The target, a MoaD/ThiS family protein from Hellea: MITILFFGNLGDIFPTMEISLPPSVITIEDLTLWLSENMFISEKTLLKKGNRISINKNIITGNVSLKDGDEIAFMSPLSGG

The starting antibody Fv: VH: EVHLVESGGGLVQPGRSLRLSCAASGFSKDFPLIHWVRQAPGKGLEWVSDININPPLKGYADSVKGRFTVSRDNAKNSLYLQMNSLRGEDTAIYYCAKFPSPSPKRGHGEIEVWGQGTTVTVSS VL: DIQMTQSPILLSASVGDRVTITCRASQSIDDDLNWYQQRTNGSPRLLIYAADDLYSGVPSRFSGSGSGTDFTLTINSLQPDDEADYYCQQHGWPFDSTFGAGTRLEIK

The two are predicted to dock like this:
């Protein structure tokens, strides 16, 4: 079971989700593709320039592995005026 | 390959109930979000409902909320649409369908599948 | 709920013509818009997804454009087999989907 959270503008669109970690999902890039294909959550929307990803409250870069129990957050930046 | 087959349509009186089935086959991995779409005679397409397994989520069009219930039997690879309190305006061909996913820049060609449909006629 | 307003309702054209069909969303849907063709007695089939991406096996005379609220399907060099009903569809999160009312394309 993994938890997916959305913050910023993403949080206005998408609710917190808990999903059973599919066998095909090993890494964060696998997860974003899976969300697009199975939940119709556009990978383009999740990965817009400036968006950040954290796993267990740690901001990540690159294609990090996932494990059962992980908390993944997708965060859009604060809009600049 | 991937197939969706609807069944359970028929002629029913207003106020009665009917249960439609969608048998799915050929999906080799995570079972996808499946939709019910209907088309009244001579009219356009109308999305009705969908169901997802992981996470377990259901959606309904406003026109059917409170009257229709979507469900799934994993053992039978089947989805169901329970239609209660049927009205004349529910008369339609009912399809189950898998829509294409949003295209990621690194992915293409998501599966798009429609069944042949099952006809529901609600008439006195 | 998102409403999809499709126009025209009926379009009559000749083989070889260039035709356009428009679809307007009641709120921004980014590029989460698909176009379908449905021939008489047929199931719908996908032409365009993500507003402007041509689906595999669809002739290149079909194209889509737009983002946000205003979208267009264009058919260049109309062929007899293009006589059909055409639907736009908004589909993305939160699972709700909405089709336009349809455009019937008749070939003179």
């Amino acid at each position: 079971m993994i938890t997916i959270l959305f913050f910023g503008n993403l949080g206005d669109i998408f609710p917190t989700m808990e999903i059973s970690l599919p066998p095909s999902v090993i890494t964060i890039e696998d997860l974003t593709l899976w969300l697009s294909e199975n939940m119709f959550i556009s990978e383009k929307t999740l990965l817009k320039k400036g968006n950040r990803i954290s796993i267990n409250k740690n901001i990540i870069t690159g294609n990090v592995s996932l494990k059962d129990g992980d908390e993944i957050a997708f965060m859009s930046p604060l809009s600049g005026g | 390959e991937v197939h969706l087959v609807e069944s359970g349509g028929g002629l029913v009186q207003p106020g009665r109930s009917l249960r439609l089935s969608c048998a799915a086959s050929g999906f080799s991995k995570d079972f996808p979000l499946i939709h019910w779409v209907r088309q009244a005679p001579g009219k356009g397409l109308e999305w009705v409902s969908d169901i997802n397994i992981n996470p377990p989520l259901k959606g309904y069009a406003d026109s059917v909320k409170g009257r229709f219930t979507v469900s799934r039997d994993n053992a039978k690879n089947s989805l169901y649409l329970q239609m209660n309190s049927l009205r004349g305006e529910d008369t339609a061909i009912y399809y189950c369908a898998k829509f294409p996913s949003p295209s990621p820049k690194r992915g293409h060609g998501e599966i798009e599948v429609w069944g042949q449909g099952t006809t529901v006629t609600v008439s006195s | 709920d998102i409403q999809m307003t499709q126009s025209p309702i009926l379009l009559s054209a000749s083989v070889g013509d260039r035709v356009t069909i428009t679809c307007r969303a009641s709120q921004s849907i980014d590029d989460d818009l698909n176009w379908y063709q449905q021939r008489t007695n047929g199931s719908p089939r996908l032409l365009i997804y993500a507003a402007d991406d041509l689906y595999s096996g669809v002739p290149s005379r079909f194209s889509g454009s737009g983002s946000g609220t205003d979208f267009t399907l264009t058919i260049n060099s109309l062929q007899p087999d293009d006589e059909a009903d055409y639907y736009c569809q908004q589909h993305g999160w939160p699972f709700d989907s909405t089709f336009g009312a349809g455009t019937r394309l008749e070939i003179k």

The site spans target I13 to P23 and E29 to T45, mixing hydrophobic side chains with charged ones. Numbering runs sequentially along each chain, without an antibody scheme. Every structure and binding effect here is computed, and none has been checked by experiment. Each mutant is built on the best design so far, the baseline.

What does light-chain G92F do in CDR-L3? This mutant is expected to be a stronger binder and becomes the baseline. The starting antibody has no reliable placement, whereas the new phenylalanine rests against target I13, plausibly supplying hydrophobic surface that glycine lacks.

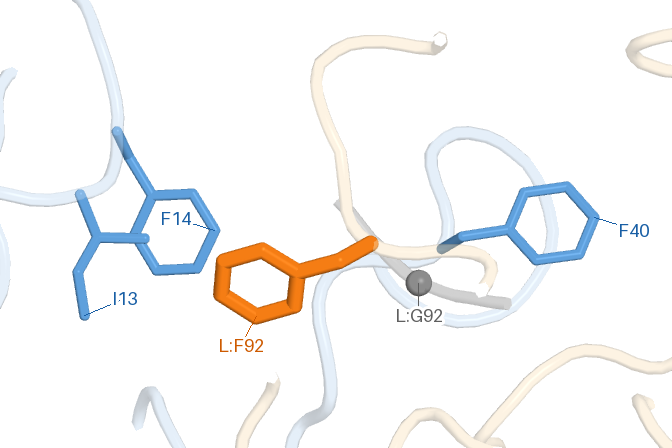
Light-chain G92F near target I13, F14 and F40, with the old side chain gray, the new orange and the target blue. The close-ups each come from a single predicted structure, whose polar contacts are dashed; the discussion ignores those that don't recur across predictions.

How about heavy-chain P102L, in CDR-H3? We expect a weaker binder, so proline stays. It lies against target F40 and S42, while the leucine mutant cannot be placed reliably. Proline's rigid ring may hold the loop in shape.

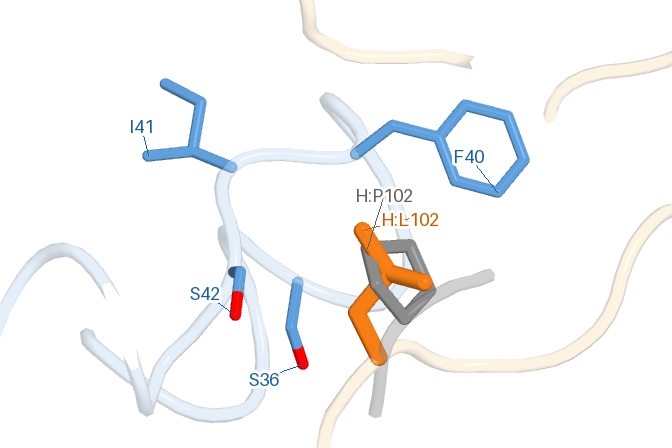
Heavy-chain P102L near target S36, F40, I41 and S42.

What if heavy-chain D30N and P55I join light-chain D30S? Predicted binding weakens, and the baseline stands. Heavy-chain D30 only grazes the target, but heavy-chain P55 meets target I19 and M39, and light-chain D30 hydrogen-bonds to target T45. The mutant's placement is uncertain, and we cannot blame any one swap.

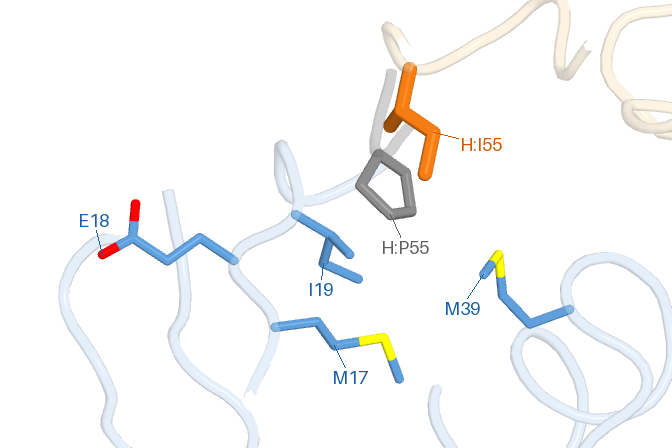
Heavy-chain P55I, overlaid on the baseline pose, near target I19 and M39.

Suppose we introduce aromatics, with heavy-chain R106Y and G107Y and light-chain H91F? A far weaker binder is expected, and we keep none. Heavy-chain R106 forms a salt bridge with target E43 and hydrogen-bonds to target T32 and the E29 backbone. Tyrosine lacks that charge, one possible reason the mutant finds no clear position.

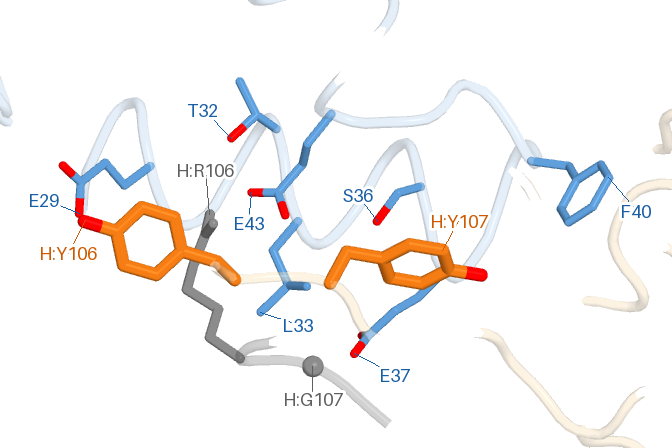
Heavy-chain R106Y and G107Y near target E29, T32, L33, E37 and E43.

And heavy-chain R106Y with heavy-chain G109R and light-chain D31K? This is expected to bind more weakly than the baseline and is dropped. Its geometry is unresolved. Besides removing the arginine that pairs with target E43, it turns the salt-bridge partner of target K44 positive, which could cause repulsion.

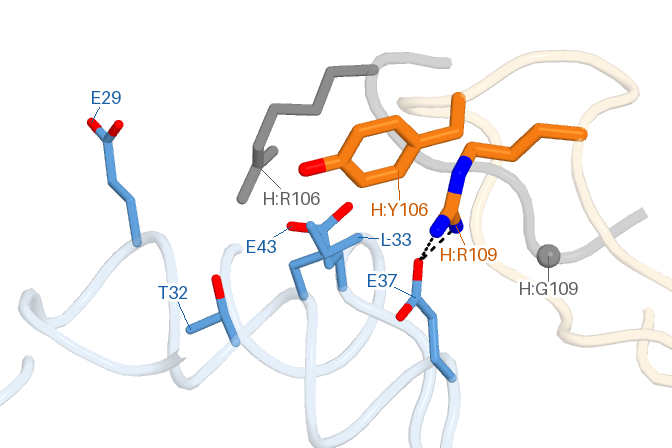
Heavy-chain R106Y and G109R near target E29, T32, E37 and E43.

What follows from heavy-chain L57A with light-chain D32W? The prediction is a weaker binder, leaving the baseline unchanged. The original residues merely brush target M39 and F40, respectively, and the mutant has no dependable placement, so contacts do not explain the loss.

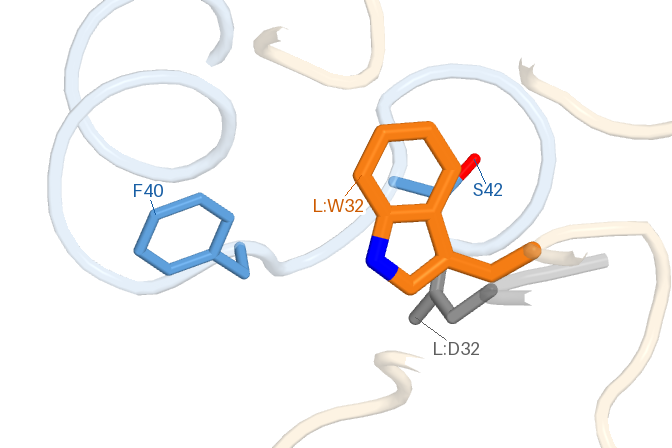
Light-chain D32W near target F40 and S42.

What does heavy-chain G107F do alone? It is expected to make a much weaker binder, so glycine stays. Glycine skims target L33 and E37, while phenylalanine leaves the complex ill defined. Perhaps there is little room here, or the loop needs backbone angles that glycine adopts most easily.

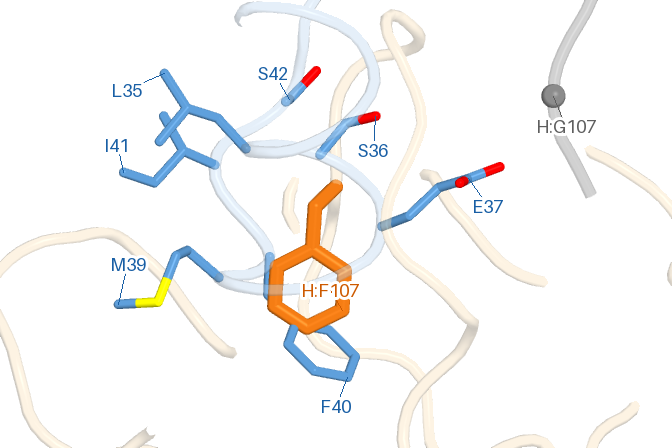
Heavy-chain G107F, overlaid on the baseline pose, near target S36, E37 and F40.

Where do heavy-chain N52Y and S101G with light-chain H91L take us? They give a predicted stronger binder, and all three enter the baseline. The tyrosine settles against target M39, which asparagine hardly reached. The glycine gives up serine's packing against target E37 and F40, while the leucine maintains contact with F40. Elsewhere, light-chain D31 gains a hydrogen bond to target S42, and heavy-chain E110 meets the like-charged target E37. Better hydrophobic fit may help, but no swap is isolated.

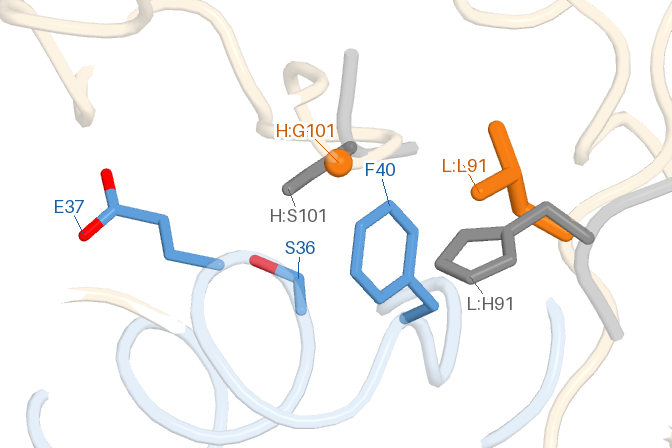
Heavy-chain S101G and light-chain H91L near target S36, E37 and F40.

How do heavy-chain D30F, P55K and P100L fare? Expected binding falls sharply, and we discard them. The aspartate has no lasting contact, heavy-chain P100 grazes target F40, and heavy-chain P55 sits against target I19 and M39. Lysine may suit that greasy patch poorly, and losing prolines may loosen the loops, though no trustworthy structure shows this.

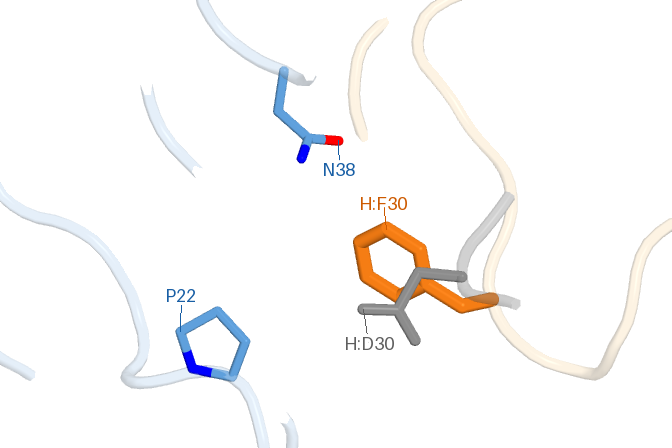
Heavy-chain D30F, overlaid on the baseline pose, near target P22 and N38.

What about heavy-chain F99G, P102S and R106P, all in CDR-H3? This mutant is expected to be a far weaker binder and is set aside. It replaces the phenylalanine brushing target F40, the proline against F40 and S42, and the arginine paired with E43. Its position is unclear, possibly because the loop changes shape.

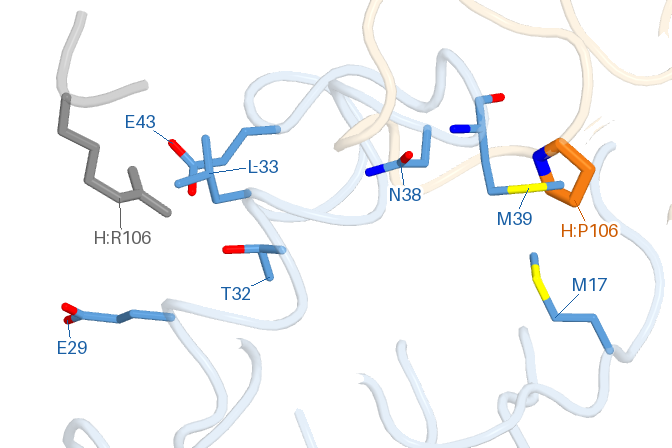
Heavy-chain R106P, overlaid on the baseline pose, near target E29, T32 and E43.

What happens with heavy-chain N54G and G107T? We expect a much weaker binder and retain the baseline. The asparagine nestles against target I19, S20 and W34, hydrogen-bonding to the S20 backbone. The mutant has no settled placement. Losing that side chain could matter, as could replacing the heavy-chain glycine at 107 again.

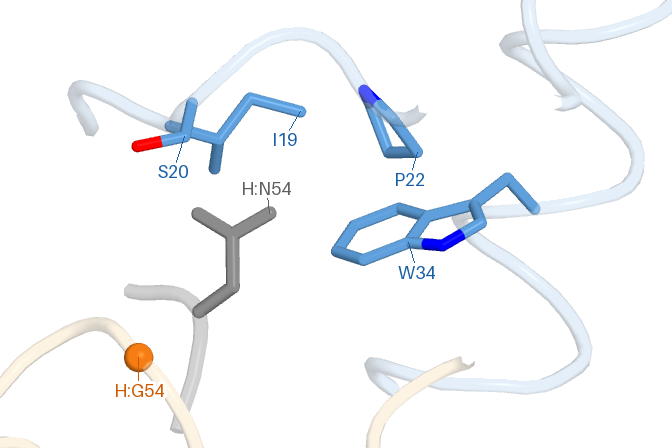
Heavy-chain N54G, overlaid on the baseline pose, near target I19, S20 and W34.

Suppose heavy-chain P55R and R106P accompany light-chain P94M? A far weaker binder is predicted, so none carries forward. The swaps remove a proline against target I19 and M39, the partner of E43, and another proline against I13 and P15. With the complex unresolved, lost contacts and altered loops are both plausible causes.

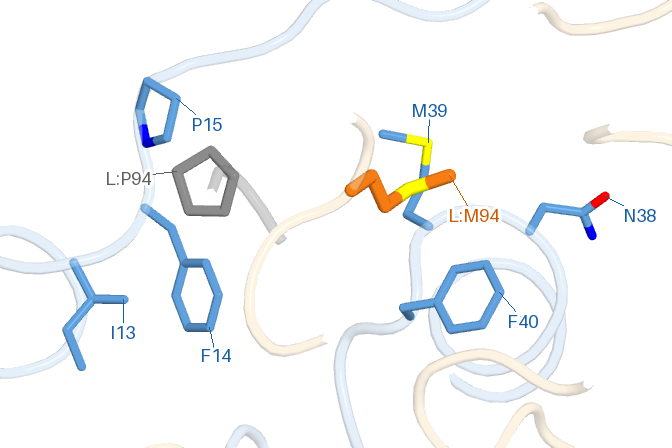
Light-chain P94M, overlaid on the baseline pose, near target I13, F14 and P15.

What comes of heavy-chain E110N with light-chain D31E and D32G? This is expected to be a stronger binder, our new baseline. The asparagine still contacts target E37, without the like charge. The light-chain glutamate preserves the hydrogen bond to target S42 but loses the K44 salt bridge, and the glycine gives up faint contacts with F40 and S42. Reduced repulsion is a reasonable guess, although the gain belongs to the set.

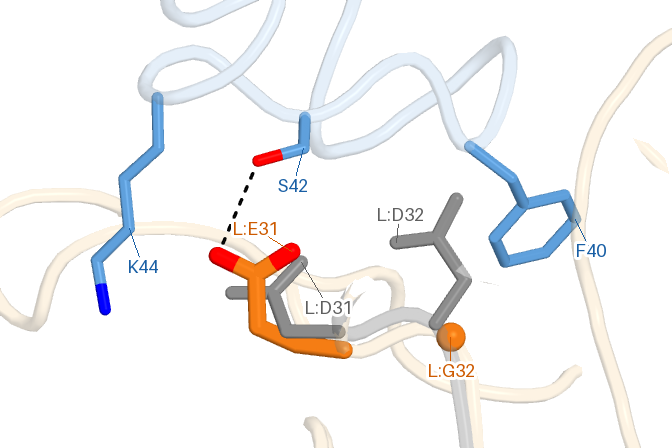
Light-chain D31E and D32G near target F40, S42 and K44.

How does light-chain W93R compare? Predicted binding is far weaker, so tryptophan remains. Its rings contact target F14, P15, M17, M39, F40 and I41. Arginine trades these for a hydrogen bond to the target D12 backbone, and light-chain E31 loses its bond to target S42. The polar contact apparently cannot replace broad hydrophobic packing.

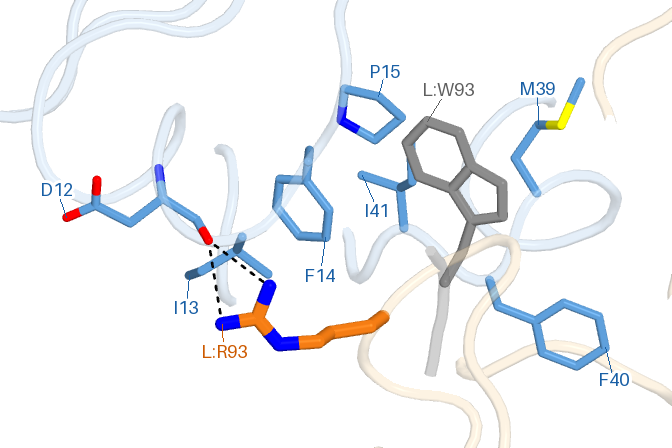
Light-chain W93R near target D12, F14, P15, M39, F40 and I41.

And heavy-chain N54Q, which lengthens the side chain by one carbon? It is expected to be a weaker binder, and we keep asparagine. Both amides touch target I19, S20 and W34 and hydrogen-bond to the S20 backbone, so the contacts leave the difference unexplained.

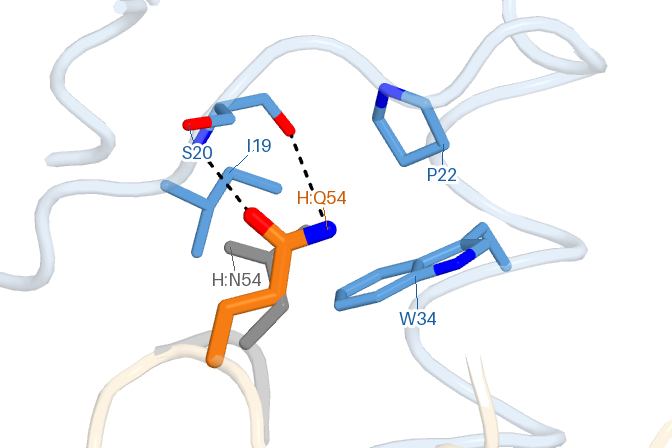
Heavy-chain N54Q near target I19, S20, P22 and W34.

What do heavy-chain K58I and light-chain S97I bring? Together they yield an expected stronger binder, and both are kept. Heavy-chain position 58 makes no persistent contact either way. The light-chain isoleucine just reaches target F40, unlike serine, and heavy-chain H35 now lies against that ring too. The benefit may be indirect, and neither swap can claim it alone.

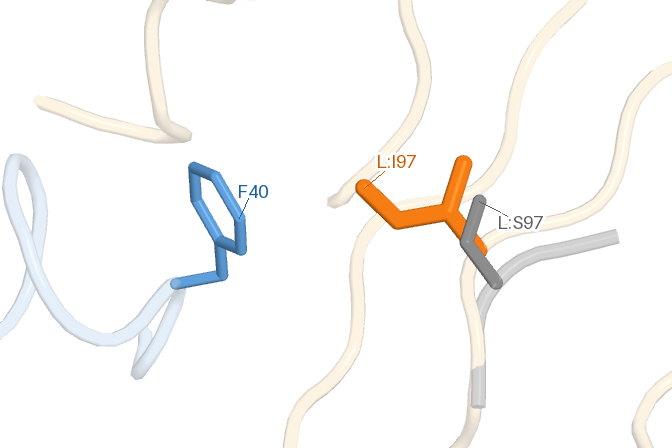
Light-chain S97I near target F40.

That mutant is the best overall: VH: EVHLVESGGGLVQPGRSLRLSCAASGFSKDFPLIHWVRQAPGKGLEWVSDIYINPPLIGYADSVKGRFTVSRDNAKNSLYLQMNSLRGEDTAIYYCAKFPGPSPKRGHGNIEVWGQGTTVTVSS VL: DIQMTQSPILLSASVGDRVTITCRASQSIDEGLNWYQQRTNGSPRLLIYAADDLYSGVPSRFSGSGSGTDFTLTINSLQPDDEADYYCQQLFWPFDITFGAGTRLEIK

It carries heavy-chain N52Y, K58I, S101G and E110N, and light-chain D31E, D32G, H91L, G92F and S97I. It is expected to be a far stronger binder than the start, with moderate confidence in the modelled interface.

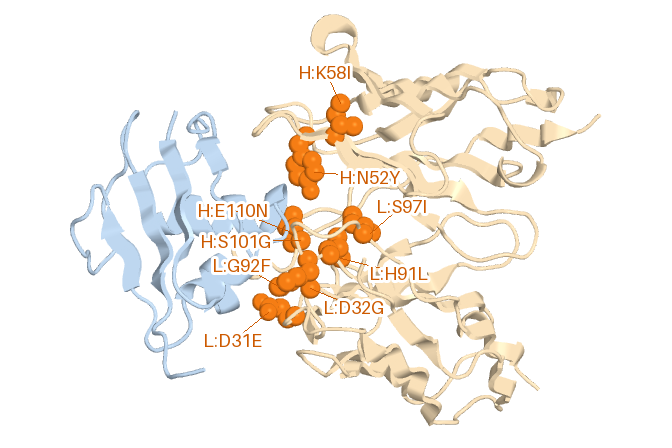
The final complex, with the target pale blue, the antibody pale orange and side chains that differ from the start as orange spheres.

So what does this target want? The predictions favor hydrophobic cover around target M39 and F40, from light-chain W93 and L91 and heavy-chain L33, H35, Y52, P55 and P102, extended to target I13 by light-chain F92 and P94. Around this, they favor polar partners: a short amide at heavy-chain 54 for the target S20 backbone, arginine at heavy-chain 106 for target E43, hydrogen-bonding side chains at light-chain 30 and 31, and probably a neutral residue facing target E37. Single swaps argue against arginine at light-chain 93, leucine at heavy-chain 102, a longer amide at heavy-chain 54 and bulk at heavy-chain 107. Combined swaps caution, less directly, against replacing heavy-chain P55 or R106.